A nanobody for an archaeal MIP18 family-like protein

The starting design is a 118-residue nanobody modelled against a MIP18 family-like domain-containing protein from Candidatus Bathyarchaeota, possibly just one domain of it. Every structure and outcome here is computed, and no binding has been measured.

Target: MPAVPSELGELEKAVREAVGKLLDPETGLTFEEMGIIKDVKVQGRSVEVVYRPTSPFCPIALRLGLDIRRAVEAIEGVESVKVVCVEHMMADAINRVVNKERKGKR

Starting nanobody: QVQLQESGGGLVQAGGSLRLSCAASGYTSGPLGFGWYRQAPGKEREFVAAISTGGRTYYADSVKGRFTISRDNAKNTVYLQMNSLKPEDTAVYYCAAIDEDDLLTLYWGQGTQVTVSS

Modelled complex:
């Protein structure tokens, strides 16, 4: 059964809007204005967001990823979220922390 | 606490080379990632280069191809080899570090002066 294009595009659009309006606490600009969001992939009720911090040494890169995860998890109909930090010197460590299972959600 | 000590700065003619070192000491919870920033008079600090705990390197566009960051994990030391130096590279160079287990804290050295004469 083909997915209805507007229904698939509506979840992706909602995710892009939610993460794009997040604010960088150091600049006061939105993630959309700063180009932090690199990609959004939606498969069913699973969402992956790829983001790039403002520099490879950005000291708030973990916070940016946690904010993204929280914003996507708040969207109605989302069942799982994966957040992927790229182009940061601590990306592997950030990706382990930002994608940890949350005990209170279950 | 991590303490960082830079060395290797100085005066050099344009086109010359310098090698900066930064030795880390003190308690660390996990492996360190390192970076170099610089600040020229009247300007904001800017990113120069970084090296991850796994050895992946990153460079600002203005230094790419001329500067090389490297590390010696046994000595807990990071290096910045600076080649083809230009007067615009004149700045105080700061070593910085992030502990893999303390991702929200950035440690800074006191800086070393690099002056490139024309």
């Amino acid at each position: 059964m083909p997915a209805v294009p507007s229904e698939l595009g509506e979840l992706e659009k909602a995710v892009r809007e939610a993460v794009g309006k997040l604010l960088d606490p150091e600049t006061g600009l939105t993630f959309e204005e700063m180009g932090i969001i690199k990609d959004v992939k939606v498969q069913g009720r699973s969402v992956e967001v790829v983001y790039r911090p403002t520099s490879p040494f950005c000291p708030i890169a973990l916070r940016l990823g946690l904010d993204i995860r929280r914003a996507v998890e708040a969207i109605e109909g989302v069942e799982s979220v994966k957040v992927v930090c790229v182009e940061h010197m601590m990306a592997d460590a950030i990706n382990r922390v930002v994608n940890k299972e949350r005990k209170g959600k279950r | 606490q991590v303490q960082l000590q830079e060395s290797g700065g100085g005066l050099v003619q344009a086109g010359g080379s310098l090698r900066l070192s930064c030795a880390a000491s003190g308690y660390t919870s996990g492996p360190l990632g390192f970076g170099w920033y610089r600040q020229a008079p009247g300007k904001e600090r800017e990113f120069v280069a970084a090296i991850s705990t796994g050895g992946r390197t990153y460079y600002a566009d203005s230094v790419k191809g001329r500067f090389t960051i490297s590390r010696d994990n046994a000595k807990n030391t990071v290096y910045l080899q600076m080649n083809s130096l230009k007067p615009e590279d004149t700045a105080v160079y700061y070593c910085a570090a992030i502990d893999e287990d303390d991702l929200l804290t950035l440690y800074w050295g006191q800086g070393t002066q690099v002056t490139v004469s024309s």

Numbering runs sequentially along each chain, not by an antibody scheme. The target's Phe57 lies against the nanobody's Tyr37 and Phe47 (framework) and Ala96, Ile98 and Leu106 (CDR3). In CDR2, Ala50, Ser52 and Tyr58 meet target Met89. In CDR3, Leu103 rests on target Leu62, Met90, Ala93 and Ile94, while Glu100 forms a salt bridge with target Arg96.

Each swap alters the nanobody, and each variant is built on and compared with the current lead, initially this design.

Problem. What does Phe34Asp do in CDR1?

Solution. The variant ranks lower. Phe34 only grazes target Phe57 and Met89, yet with aspartate the complex cannot be placed reliably. This position usually faces a nanobody's core, so a charge may unsettle the fold.

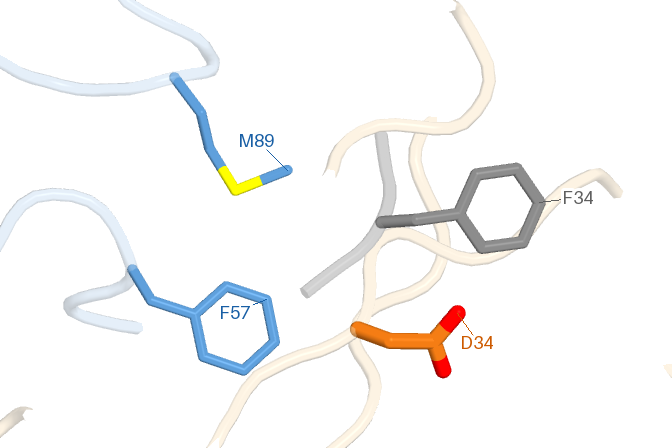
Phe34Asp near target Phe57 and Met89, with the old side chain gray, the new one orange and target residues blue. Throughout, dashed lines are the polar contacts of just the one model drawn; a bond that most other predictions lack is treated as absent in the text.

Problem. How does Ala50Val in CDR2 fare?

Solution. The calculation disfavors it. Ala50 lies against target Met89, and the valine variant has no dependable pose. Its branched side chain may crowd a spot that a methyl group already fills.

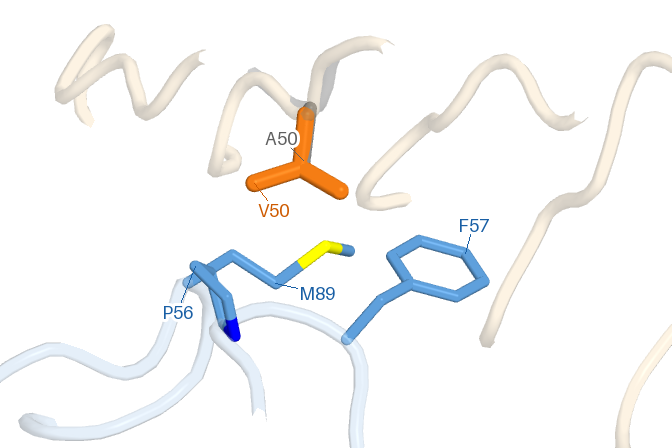
Ala50Val laid onto the earlier pose, with target Pro56, Phe57 and Met89.

Problem. What follows from pairing Ile51Asn in CDR2 with Ala97Leu in CDR3?

Solution. The pair ranks far lower. Ile51 and Ala97 only skim target Met89 and Phe57, respectively, and the variant's placement is uncertain. Disturbed packing within the nanobody is plausible, but neither swap can be singled out.

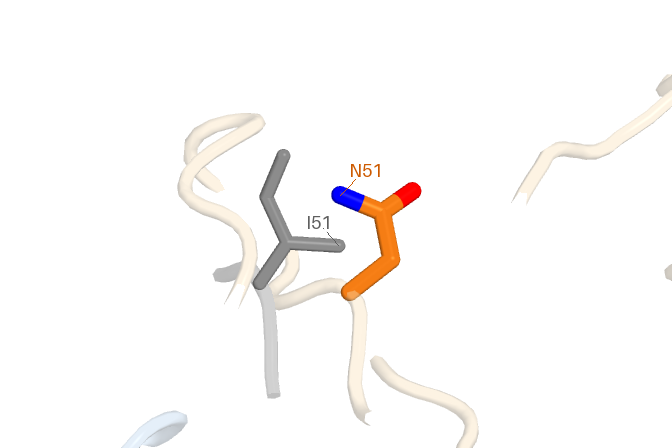
Ile51Asn, with no target residue close enough to be drawn.

Problem. Where does Ala96Leu, at the base of CDR3, rank?

Solution. It ranks far higher and becomes the current lead. Alanine meets only target Phe57, whereas leucine also reaches Pro59, probably filling a nonpolar gap between their rings. Nearby, the nanobody's Ala50 shifts from target Met89 to Phe57, Ile98 trades Met89 for Pro59, and Tyr37 stops packing against Phe57.

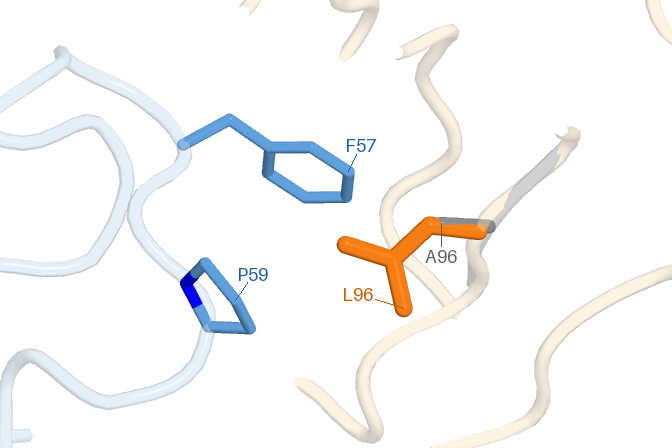
Ala96Leu with target Phe57 and Pro59, the old binder laid onto the new pose.

Problem. What is the effect of Leu103Tyr in CDR3?

Solution. It is strongly disfavored. Leucine nestles among target Leu62, Met90, Ala93 and Ile94, while tyrosine leaves no trustworthy arrangement. A rigid ring with a polar tip probably fits this greasy hollow poorly.

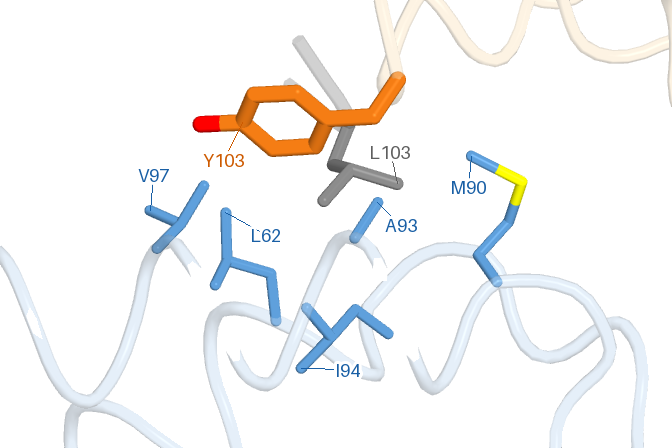
Leu103Tyr beside target Leu62, Met90, Ala93, Ile94 and Val97.

Problem. How does Asp102Trp, next door, compare?

Solution. This variant falls far below the current lead. Asp102 merely brushes target Leu62, so its contacts do not explain why the pose becomes unreliable. Aspartate often shapes turns, and tryptophan may distort this one.

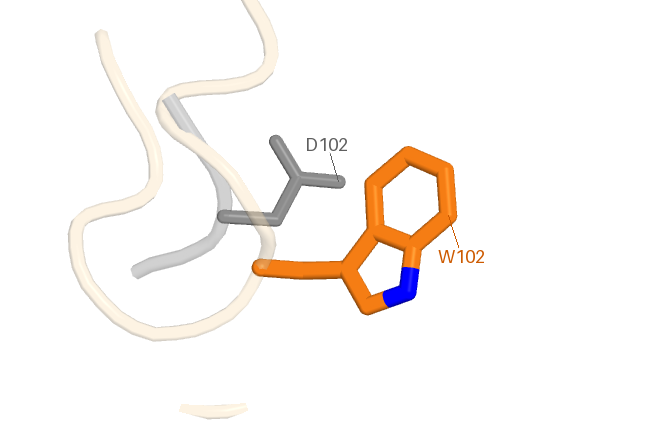
Asp102Trp, with no target residue within drawing range.

Problem. What happens with Leu104Gly in CDR3?

Solution. The calculation heavily disfavors it. Leu104 leans on target Leu62, and without it no convincing complex emerges. Glycine removes that nonpolar surface and loosens the backbone, and either could matter.

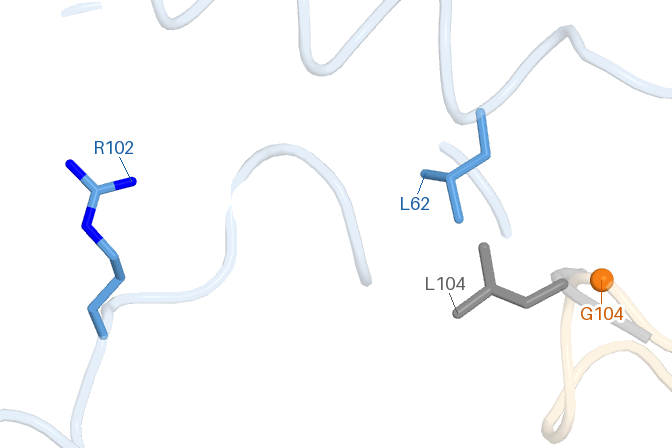
Leu104Gly with target Leu62 and Arg102.

Problem. What does Gly35Ala do at the end of CDR1?

Solution. It ranks much lower. Gly35 sits just within reach of target Phe57, and the alanine variant cannot be positioned with confidence. So slight a contact does not explain so large a drop.

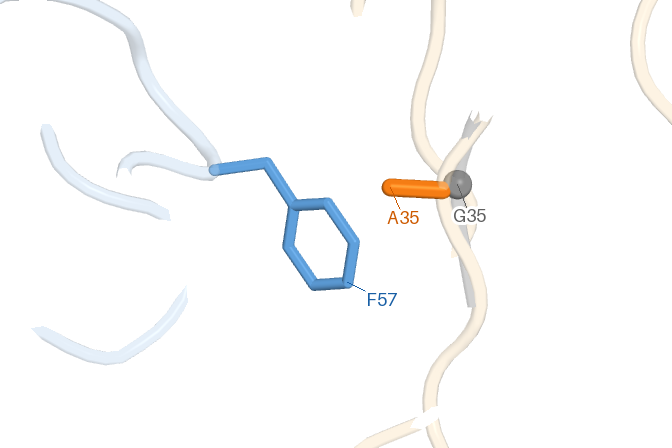
Gly35Ala laid onto the earlier pose, beside target Phe57.

Problem. How is Leu96Gln judged?

Solution. Glutamine is strongly disfavored. Leucine's contacts with target Phe57 and Pro59 give way to an uncertain pose. Although similar in size, glutamine carries an amide that would probably lack hydrogen-bond partners between these rings.

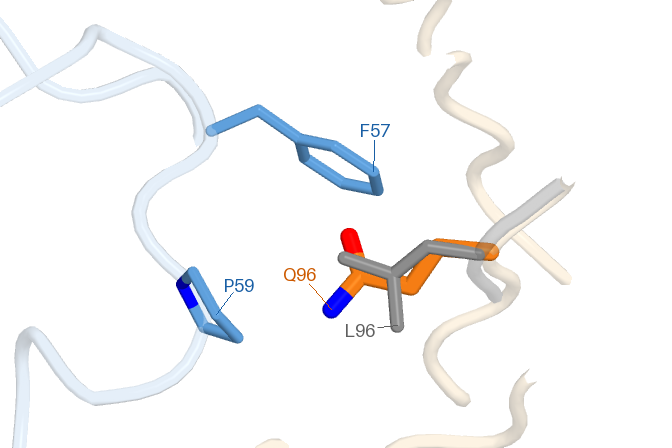
Leu96Gln laid onto the earlier pose, with target Phe57 and Pro59.

Problem. What comes of Glu100Met in CDR3?

Solution. The variant ranks far lower. Both side chains touch target Met90, and the nanobody's Ser52 loses Met89, which hardly explains the drop. This position may prefer a charged group facing the solvent.

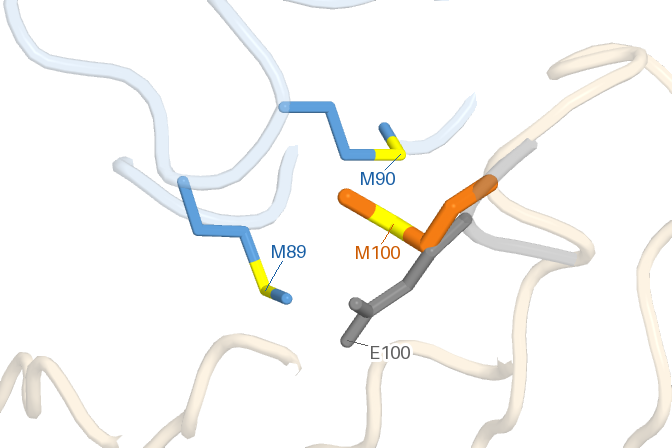
Glu100Met near target Met89 and Met90.

Problem. Where does Leu96Ile stand?

Solution. It stands far below the current lead. Leucine spans target Phe57 and Pro59, but its isomer yields no reliable pose. Isoleucine branches nearer the backbone, suggesting that shape matters here as well as hydrophobicity.

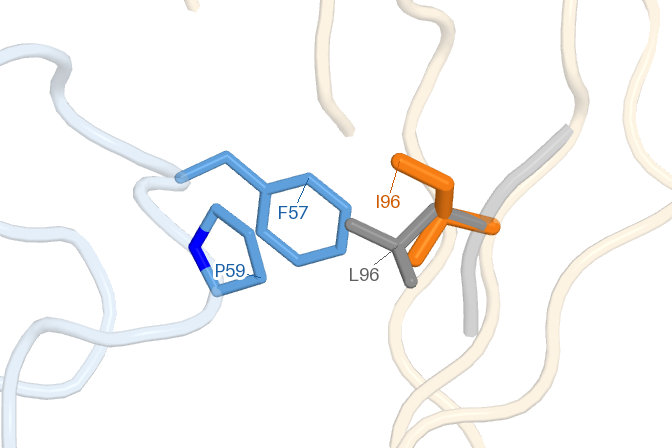
Leu96Ile laid onto the earlier pose, with target Phe57 and Pro59.

Problem. What does Ile98Met change in CDR3?

Solution. The calculation disfavors it. Methionine keeps target Met90 but exchanges Phe57 and Pro59 for Met89. The nanobody's Leu96 also loses Pro59, and Tyr37 loses the hydrogen bonds it makes in the current lead to target Ser55 and the Phe57 backbone. Tyr58 gains target Glu87 and His88, apparently too little compensation.

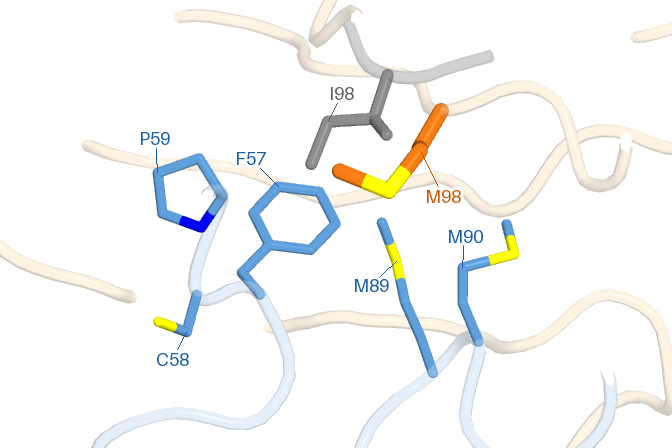
Ile98Met among target Phe57, Cys58, Pro59, Met89 and Met90.

Problem. How does Gly33Asn in CDR1 fare?

Solution. It ranks higher and is carried forward as the current lead. Glycine only skirts target Phe57 and Met89, whereas asparagine settles against both and against Met90, probably filling unused space. The nanobody's Ala50 regains Met89, though Ser52 loses it, Ile98 loses Pro59 and Glu100 loses Met90.

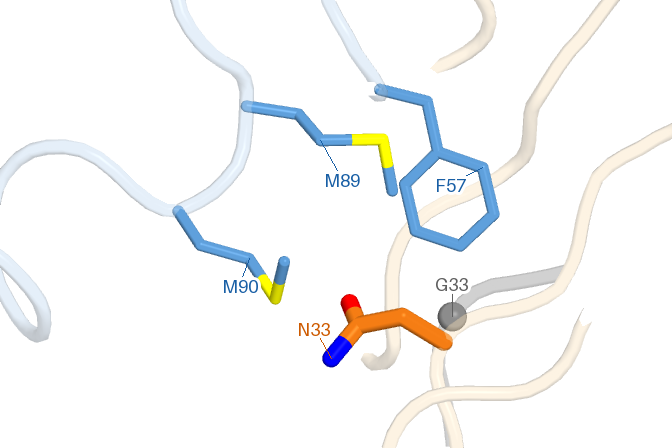
Gly33Asn with target Phe57, Met89 and Met90.

Problem. What results from Gly35Leu together with Ile98Tyr?

Solution. The combination is heavily disfavored. Beforehand, Gly35 grazes target Phe57 and Ile98 contacts Phe57 and Met90; afterwards the pose is doubtful. Two enlarged side chains may crowd Phe57, though their effects are not separated.

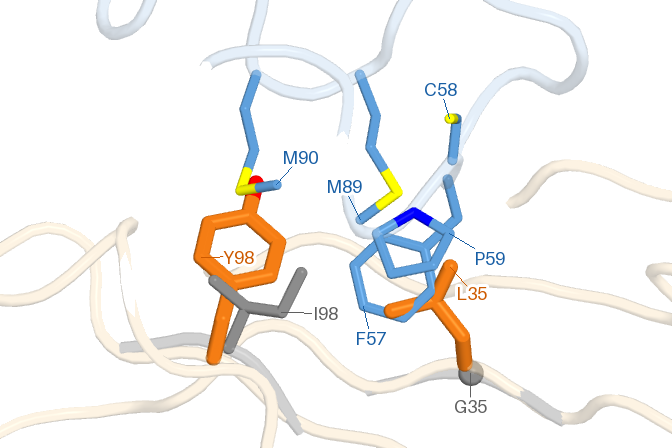
Ile98Tyr and Gly35Leu laid onto the earlier pose, with target Phe57, Cys58, Pro59, Met89 and Met90.

Problem. And what results from Gly35Leu together with Leu106Ile?

Solution. This pair ranks about level, and the current lead stays. Leu35 now presses against target Phe57, and Ile106 keeps leucine's contact with Pro59. The nanobody's Tyr58, Ile98 and Glu100 gain target Phe57, Pro59 and Ala93, respectively, but Asn33 loses Phe57 and Tyr37 loses its hydrogen bonds. Since leucine can fit at 35, simple lack of room is a poor explanation for Gly35Ala, and suspicion in the previous variant shifts toward Ile98Tyr.

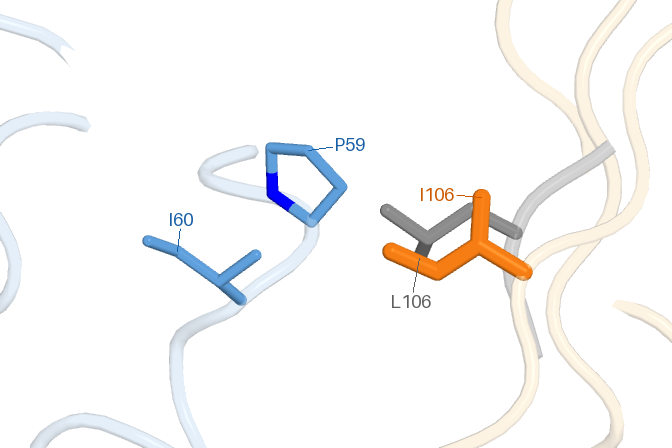
Leu106Ile beside target Pro59 and Ile60.

Problem. How do Phe34Met and Leu106Tyr perform together?

Solution. The calculation favors them, and both enter the current lead. Met34 stays nonpolar and only brushes target Phe57. Tyr106 keeps Pro59 and extends to Ile60, while the nanobody's Ile98 regains Pro59 and Trp108 loses it. The broader ring offers a plausible explanation, but neither swap is tested alone.

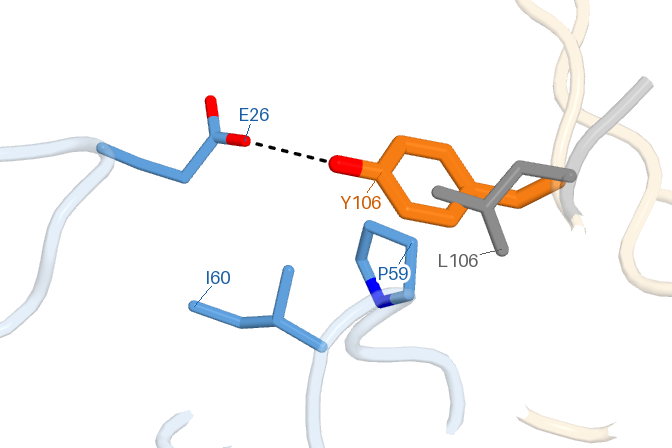
Leu106Tyr with target Glu26, Pro59 and Ile60.

Problem. What does Leu96Ala do in this setting?

Solution. It ranks lower. Alanine keeps target Phe57 but cannot reach Pro59. The nanobody's Ile98 also loses Pro59, and Asn33 loses Phe57 as Tyr37 packs against it again. This supports the idea that leucine fills a gap.

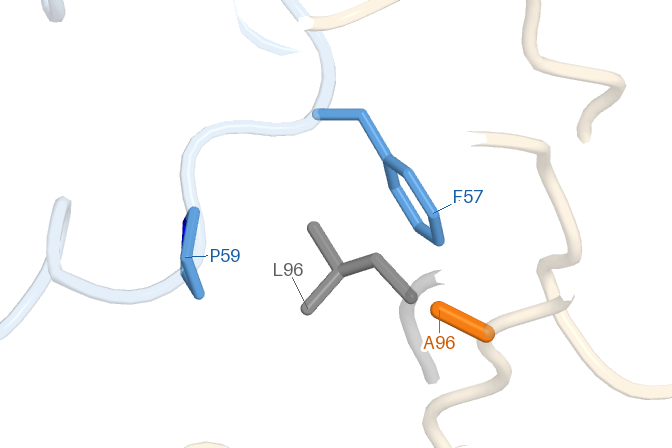
Leu96Ala with target Phe57 and Pro59.

The best design overall carries Gly33Asn, Phe34Met, Ala96Leu and Leu106Tyr. It ranks far higher than the start, and its interface is predicted with confidence.

Final nanobody: QVQLQESGGGLVQAGGSLRLSCAASGYTSGPLNMGWYRQAPGKEREFVAAISTGGRTYYADSVKGRFTISRDNAKNTVYLQMNSLKPEDTAVYYCLAIDEDDLLTYYWGQGTQVTVSS

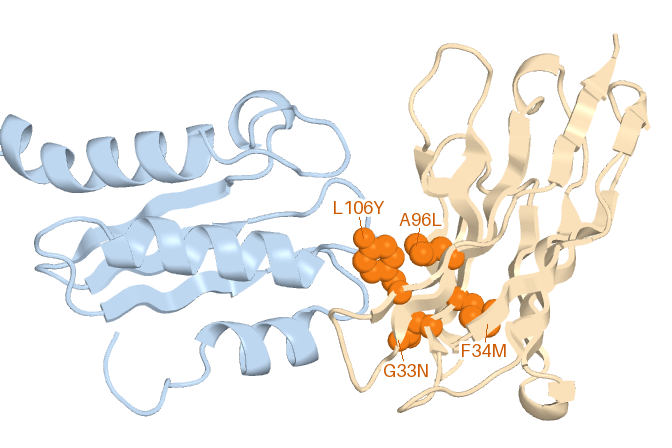
The final complex, with the target pale blue, the binder pale orange and the side chains that differ from the start as orange spheres.

For this target, the predictions favor close nonpolar packing around its Phe57 and Pro59. On the nanobody, that means leucine at 96 and isoleucine at 98, supported by Phe47 and a small Ala50, with Tyr37 hydrogen bonding to target Ser55 and the Phe57 backbone. Nanobody Asn33 bridges target Phe57, Met89 and Met90, and Tyr58 covers Pro56 and Met89. The target's helical patch around Leu62 and Ile94 suits leucines at nanobody positions 103 and 104. Tyrosine at 106, reaching target Ile60, is favored in combination with methionine at 34.

The predictions argue against a shorter, polar or beta-branched residue at nanobody position 96, and against aspartate at 34, alanine at 35, valine at 50, methionine at 98, tyrosine at 103 and glycine at 104. They also favor keeping the acidic Glu100 and Asp102 over the hydrophobic replacements tried, even though these residues contact the target little.